Target, a thioredoxin-dependent peroxiredoxin from Pseudomonadota: MLSAGQPAPLFELPDADLELFNLLDALGRHLMVLYFYAKDDTPGCTAQAIEFSDLEEEFRRCDCSVLGVSRDECFTHADFRDKHGLTVRLLSDLEGEVSRRYGVWREREIDGKLRFCMTRSTFIIDRKGVIRHAEYGVNPRGHAGEILERVRALHTKGIRNAHQQELGRHPQVQRDRSGRQHGRSG

Starting design, a 70-residue minibinder: MSDSDFNPRQLKAVNFIRRIYKFLWKKQGGRGRVSYEDFRADYVRQFGSSDMPAEELEIIGRFVYEEKNR

Computed backbone of the complex, before any changes:
């Protein structure tokens, strides 16, 4: 299992439109929310995808991209997206290799039989490719809002740290007269 | 055969399989023809979980391939 402070495993996966996403190429510009789910068009996975899609503008205001990953084919993702009007980008991990490296695809013994199970999980990856949040076994409903709160806190902390660096260079300089602080704590 | 010969669900598959051809064509450098074997292997894989009958998928795949290689 992965934890905060570790480098995020790098990968390249196609999306619902057969456009490749490469995590290494995406570094430097955005926070990344990467969430793993079991299967398109099941009730929990649908609720989760709708909630992330509904909050897309809020994530964008924090310079954050959201990506969903499952083992469904790219066509299945396209059908799922179109059926529900989703805007969240969906990636196809058909062979399960990325899911395994993220520790979300695990063997479990059920009734004396070995089964492979997807554990619904969410990661926040910073601009340097470092995991800032790793959560395994999430409840899909309300989850997008909880992740947005964490993203807002990371975004606000980044603004506050830049402001403190400016003040540290010129310790005699007072805060500007606008009284405005960038973003919120959290 | 033309797009009007397909119902809406079939036409969605037709359009997605057009994207498969373009994806493979770009992957080989944007030149020449994509081999039917590579094209078929990919669209069969992409529709592996689909409830579309295999015979129907084959008709659609051949339609797209002929369109791209006319």
């Amino acid at each position: 299992m992965l934890s905060a402070g570790q480098p995020a495993p790098l990968f390249e996966l196609p999306d619902a439109d057969l456009e490749l996403f490469n995590l290494l190429d995406a570094l430097g510009r955005h926070l990344m929310v990467l969430y793993f789910y079991a299967k398109d068009d099941t009730p929990g996975c649908t609720a989760q995808a709708i909630e992330f899609s509904d909050l897309e503008e809020e994530f964008r205001r924090c310079d954050c991209s959201v990506l969903g990953v499952s083992r469904d084919e790219c066509f299945t993702h396209a059908d799922f997206r179109d059926k529900h009007g989703l805007t969240v980008r969906l990636l196809s991990d058909l062979e399960g290799e990325v899911s395994r490296r993220y520790g979300v695809w695990r063997e479990r013994e059920i009734d004396g039989k070995l089964r492979f199970c997807m554990t619904r999980s969410t990661f926040i990856i910073d601009r340097k490719g470092v995991i800032r949040h790793a959560e395994y076994g999430v409840n899909p409903r309300g989850h997008a809002g909880e992740i947005l709160e964490r993203v807002r806190a990371l975004h606000t902390k980044g603004i506050r740290n830049a402001h403190q660096q400016e003040l540290g260079r010129h310790p005699q300089v007072q805060r500007d007269r606008s009284g405005r602080q960038h973003g919120r704590s959290g | 055969m033309s797009d009007s010969d397909f119902n809406p669900r079939q036409l969605k598959a037709v359009n997605f399989i057009r994207r498969i051809y373009k994806f493979l064509w770009k992957k080989q450098g944007g030149r020449g023809r994509v081999s039917y074997e590579d094209f078929r292997a990919d669209y069969v894989r992409q529709f592996g979980s689909s409830d579309m009958p295999a015979e129907e998928l084959e008709i659609i795949g051949r339609f797209v391939y002929e369109e791209k290689n006319r």

The site on the target combined a strand-and-loop patch (Pro14, Ala16, Asp17, Leu18 and Leu20) with a helical face (Cys74, Phe75, Thr76, Ala78, Asp79 and Asp82) and the loop residues Glu73 and Leu94. In helix 1 of the starting binder, Phe16, Arg19, Ile20 and Phe23 gathered around target Leu18, while Lys12 formed salt bridges with target Asp79 and Asp82. Binder Arg45, Gln46 and Phe47 in helix 2 and Ser49 in the following loop completed the interface. All structures and outcomes described here were computed, not measured in the laboratory.

Phe23Asp, in helix 1 of the binder, ranked worse than the starting design. The phenylalanine had rested against target Leu18 and Leu20, and with aspartate the binder could not be placed reliably. A short, charged side chain was probably a poor partner for leucines, since it would have to shed water without finding a polar group in return.

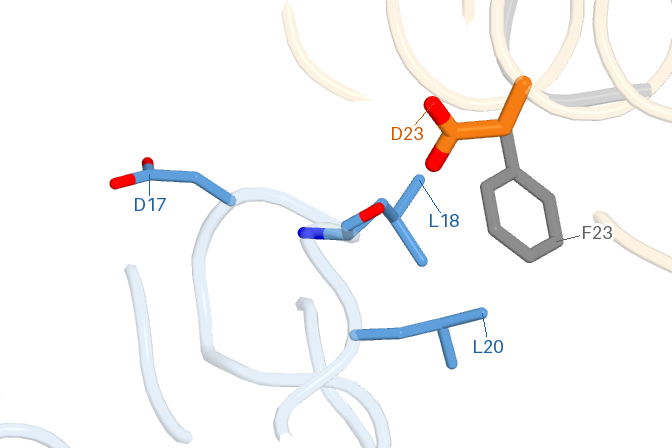
Phe23Asp laid onto the earlier design's pose, with the old side chain in gray, the new one in orange and target Asp17, Leu18 and Leu20 in blue. Dashes in these pictures mark polar contacts in a single prediction; the description keeps to bonds found in a majority of the models.

With Asn15Arg, also in helix 1, predicted affinity was essentially unchanged. Neither asparagine nor arginine made a lasting contact with the target, so the extra length and positive charge apparently found no partner. The starting design remained the running best.

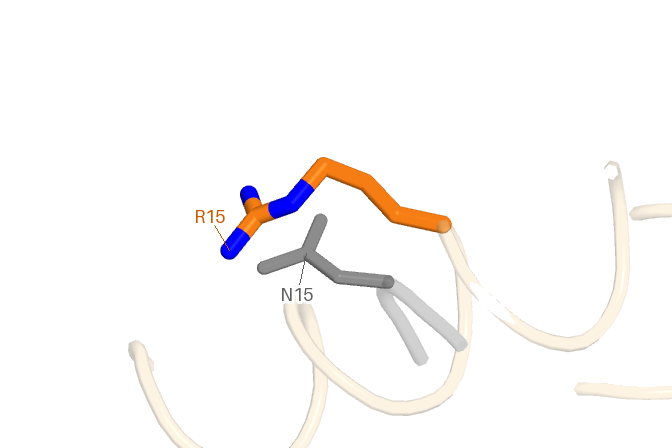
Asn15Arg on the binder, with no target residue near enough to be drawn.

Phe16Ser in helix 1 lowered predicted affinity. The binder's ring had touched target Leu18, Cys74 and Phe75, linking the strand patch to the helical face. The serine variant had no dependable pose, and its small polar side chain probably left that nonpolar surface uncovered.

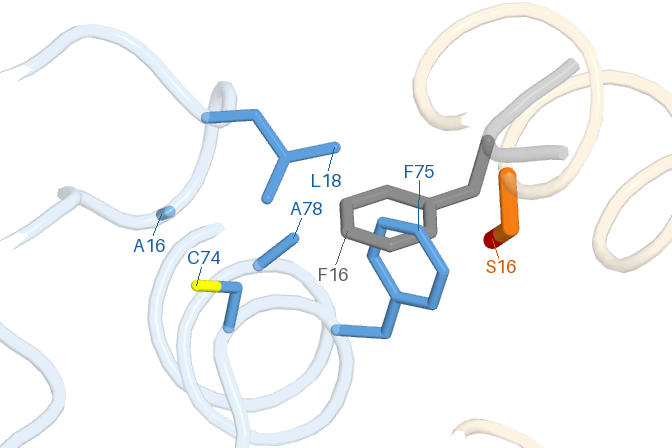
Phe16Ser beside target Ala16, Leu18, Cys74, Phe75 and Ala78.

Phe16Val ranked worse than the running best. Valine kept the position hydrophobic, but the binder's placement was uncertain. Its short, branched side chain was probably unable to reach from target Leu18 across to Cys74 and Phe75 as the ring had.

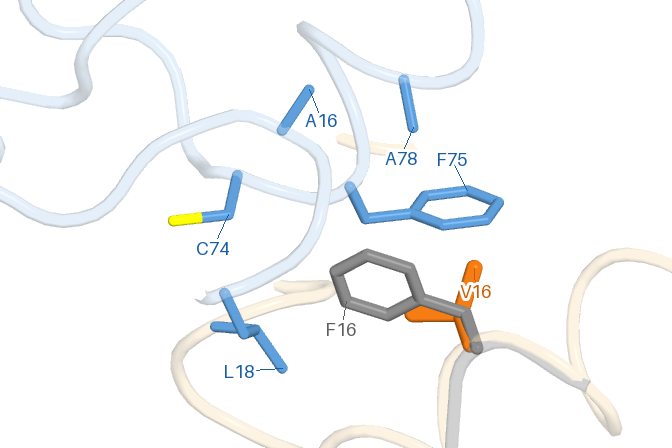
Phe16Val overlaid on the earlier pose, with target Ala16, Leu18, Cys74, Phe75 and Ala78.

In helix 2, Gln46Lys made predicted affinity fall. Glutamine had formed a hydrogen bond to the backbone of target Cys74, whereas the lysine variant gave no clear arrangement of the complex. A neutral amide can both donate and accept hydrogen bonds, and its reach and geometry may have suited this backbone better than those of lysine.

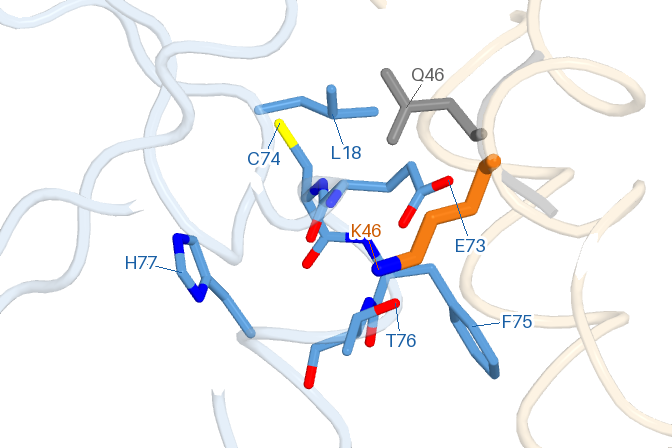
Gln46Lys set onto the earlier pose, near target Leu18 and the stretch from Glu73 to His77.

For Phe16Ile, back in helix 1, predicted affinity was lower. The ring's contacts with target Leu18, Cys74 and Phe75 gave way to a poorly defined pose. Isoleucine is strongly hydrophobic, so the result suggested that this position depended on shape as well as nonpolar character.

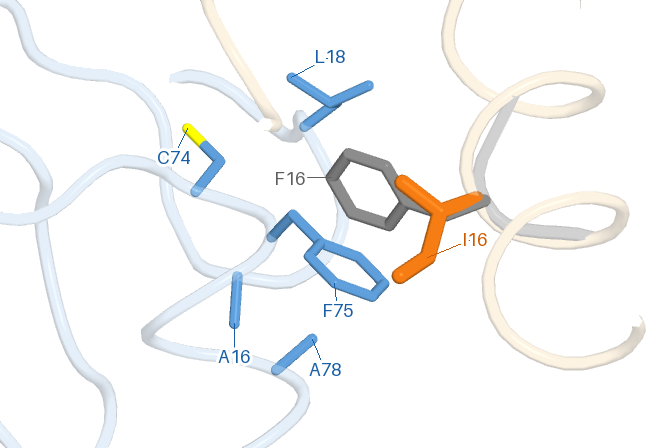
Phe16Ile superimposed on the earlier pose, among target Ala16, Leu18, Cys74, Phe75 and Ala78.

The helix 2 edit Arg45Asn ranked worse. Arginine had lain against target Leu94, and no trustworthy placement emerged with asparagine. Although charged at its tip, arginine has a long hydrocarbon stem that can pack against a leucine, and the shorter, polar asparagine probably offered too little of that surface.

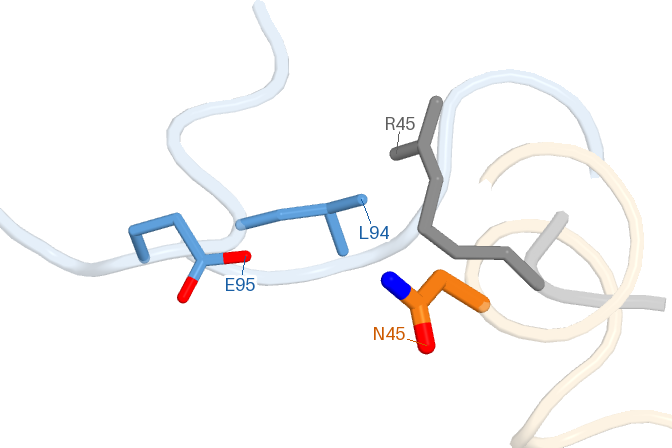
Arg45Asn with target Leu94 and Glu95.

The helix 1 edit Arg19Lys ranked better. Where arginine had leaned on target Leu18, lysine formed a salt bridge with target Asp17. Both side chains are positive, so the gain probably came from geometry, with the compact amino group of lysine sitting more easily beside the carboxylate. This variant became the running best, and Lys19 was carried forward.

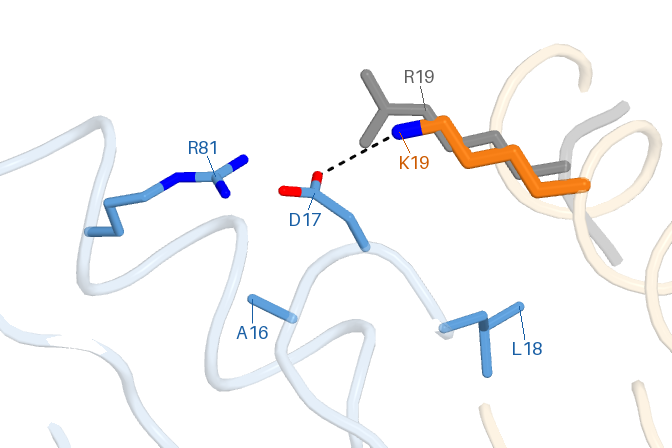
Arg19Lys with target Ala16, Asp17, Leu18 and Arg81.

On that background, Phe16Leu made predicted affinity fall sharply. Phenylalanine had spanned target Leu18, Cys74 and Phe75, but with leucine the binder's position was unresolved. Leucine supplies much of the same hydrophobic bulk, which pointed to the broad, flat ring as the feature that mattered.

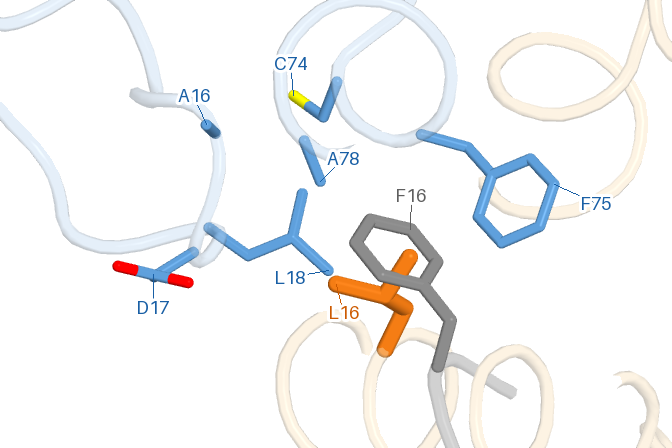
Phe16Leu amid target Ala16, Asp17, Leu18, Cys74, Phe75 and Ala78.

Phe23Arg gave lower predicted affinity than the running best. It removed the ring that covered target Leu18 and Leu20, and no convincing pose was obtained. Since a short acid and a long base had both done worse here, the leucines seemed to favor a nonpolar partner over a charge of either sign.

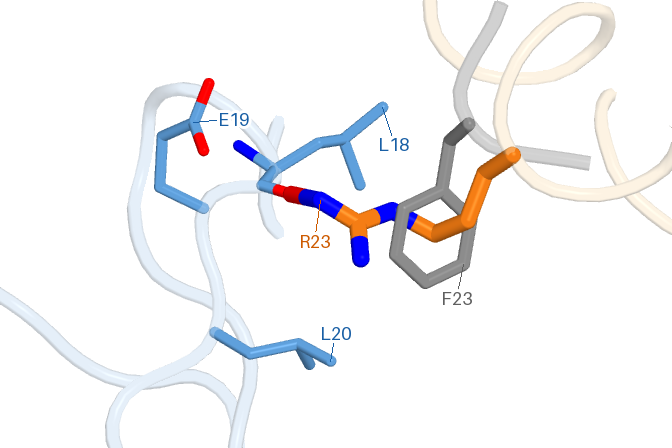
Phe23Arg next to target Leu18, Glu19 and Leu20.

The Gln46Tyr variant ranked worse. In the running best, glutamine hydrogen-bonded to the backbone of target Cys74 and Phe75 and also packed against Cys74, while tyrosine left the binding arrangement in doubt. Its hydroxyl can form hydrogen bonds but sits at the end of a rigid, bulky ring, so like lysine it probably could not reproduce the fit of the amide.

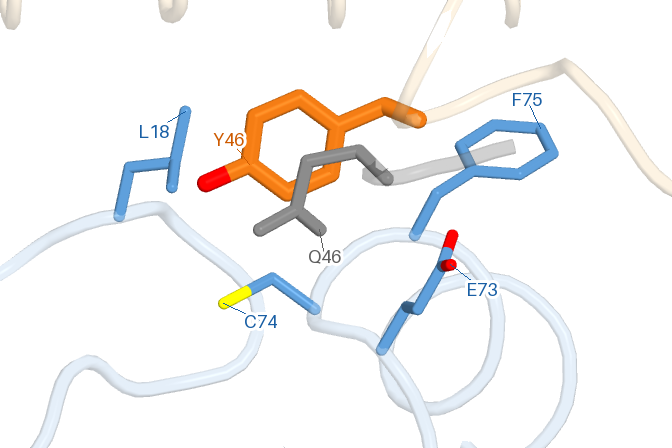
Gln46Tyr with target Leu18, Glu73, Cys74 and Phe75.

With Ile20Val in helix 1, predicted affinity rose by a large margin. Valine, shorter by a carbon, packed against target Leu18 just as isoleucine had. Elsewhere, binder Lys19 gained packing against target Asp17, and binder Lys12 lost a contact with target Phe75. The smaller side chain may have let the helix settle more comfortably, although these modest shifts did not clearly explain so large a gain. Val20 joined Lys19 in the running best.

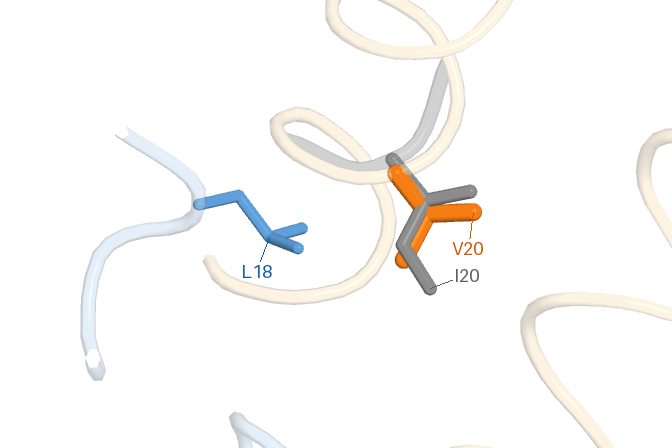
Ile20Val beside target Leu18.

Gly48Ala, in the binder loop just after helix 2, gave higher predicted affinity. Both glycine and alanine only grazed target Glu73, so the contacts did not account for the difference. Alanine allows fewer backbone conformations and may have steadied the loop. The edit was kept, giving a running best with Lys19, Val20 and Ala48.

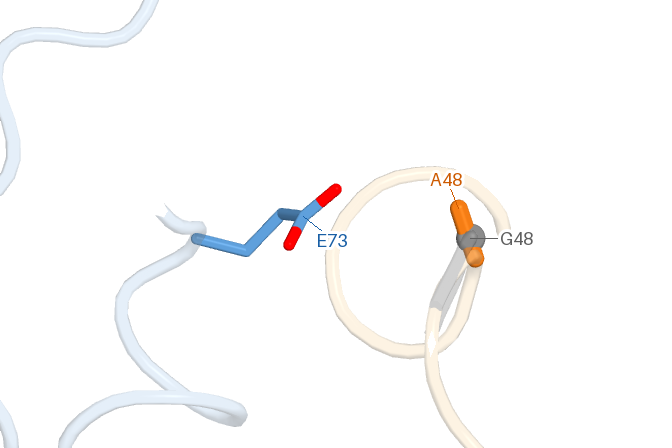
Gly48Ala near target Glu73.

At the neighboring loop position, Ser49His ranked about level with the running best. Histidine formed a hydrogen bond with target Glu73, as serine had, which suggested that either donor could serve despite their different sizes. Ser49 was retained.

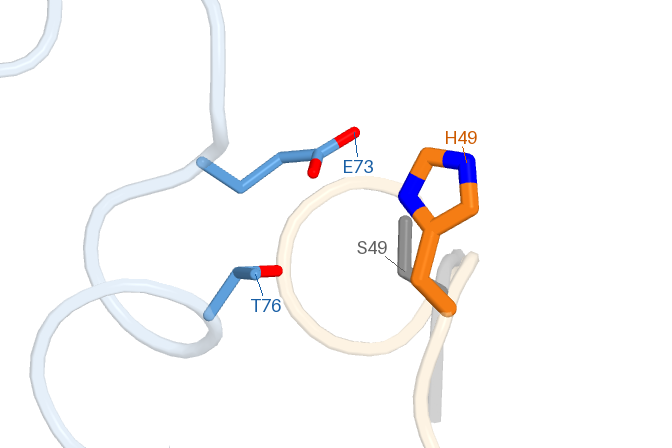
Ser49His with target Glu73 and Thr76.

Phe47Trp, in helix 2, ranked far worse. Tryptophan still packed against target Phe75, and binder Lys12 regained its contact with that residue, so the contacts alone did not explain the drop. The larger ring system may have fitted awkwardly in a space that matched phenylalanine.

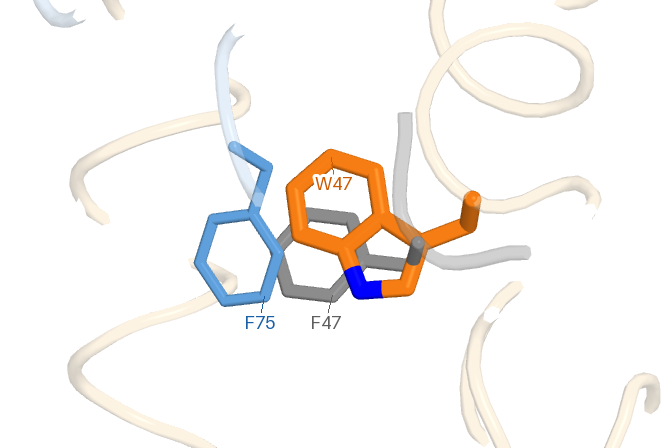
Phe47Trp beside target Phe75.

With Phe47Met, predicted affinity was much lower than for the running best. Methionine kept the contact with target Phe75, but binder Lys19 lost its packing against target Leu18, and binder Gln46 lost its hydrogen bond to the backbone of target Phe75. Taken with the tryptophan result, this suggested that the particular size and shape of phenylalanine helped seat the wider interface.

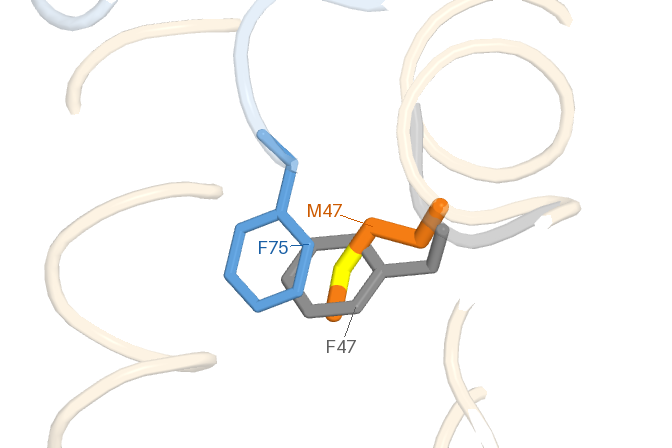
Phe47Met beside target Phe75.

Phe16Met, in helix 1, caused a steep fall in predicted affinity. Methionine still reached target Phe75 but gave up the ring's contacts with target Leu18 and Cys74. This agreed with the serine, valine, isoleucine and leucine variants, in that a broad aromatic ring seemed necessary to cover both parts of the site at once.

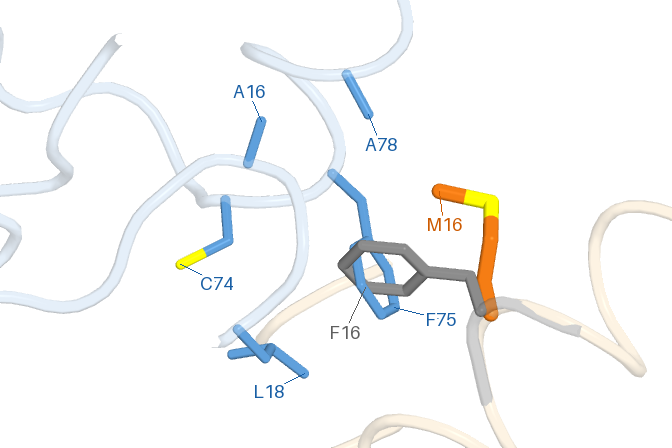
Phe16Met with target Ala16, Leu18, Cys74, Phe75 and Ala78.

The best design overall carried Arg19Lys, Ile20Val and Gly48Ala. It ranked far better than the start, and its interface was predicted with confidence.

Final design: MSDSDFNPRQLKAVNFIRKVYKFLWKKQGGRGRVSYEDFRADYVRQFASSDMPAEELEIIGRFVYEEKNR

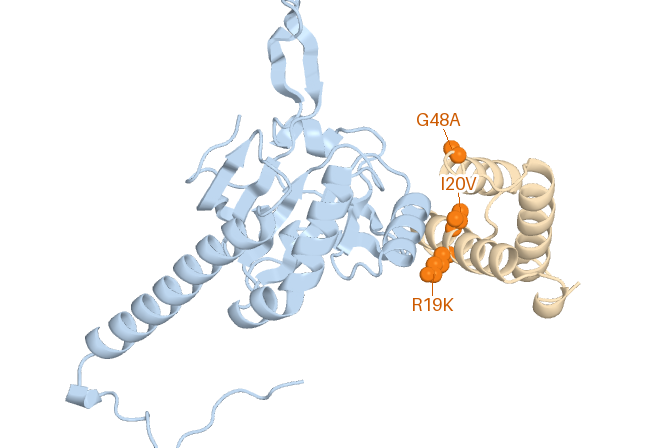
The whole final complex, with the target in pale blue, the binder in pale orange and the side chains changed by Arg19Lys, Ile20Val and Gly48Ala as orange spheres.

The predictions favored a binder that covered the target's nonpolar surface with phenylalanines. In the final design, binder Phe16 spanned target Leu18, Cys74 and Phe75, binder Phe23 lay over target Pro14, Leu18 and Leu20, and binder Phe47 met target Phe75. Beside target Leu18, valine was strongly preferred to isoleucine at binder position 20.

Around that core, they favored lysine at binder position 19 to pair with target Asp17, glutamine at 46 to hydrogen-bond to the target backbone at Cys74 and Phe75, and the long arginine at 45 against target Leu94. In the binder's loop, alanine ranked above glycine at 48, and either serine or histidine at 49 could bond to target Glu73. Binder Lys12 kept its salt bridges with target Asp79 and Asp82, but no variant tested their importance.

By these predictions, the changes to avoid were a nonaromatic residue at binder position 16, a charge at 23, shortening 45 to asparagine, lysine or tyrosine in place of the amide at 46, and a larger ring or flexible chain at 47. At positions 16 and 47 in particular, keeping the side chain hydrophobic was not enough to preserve predicted affinity.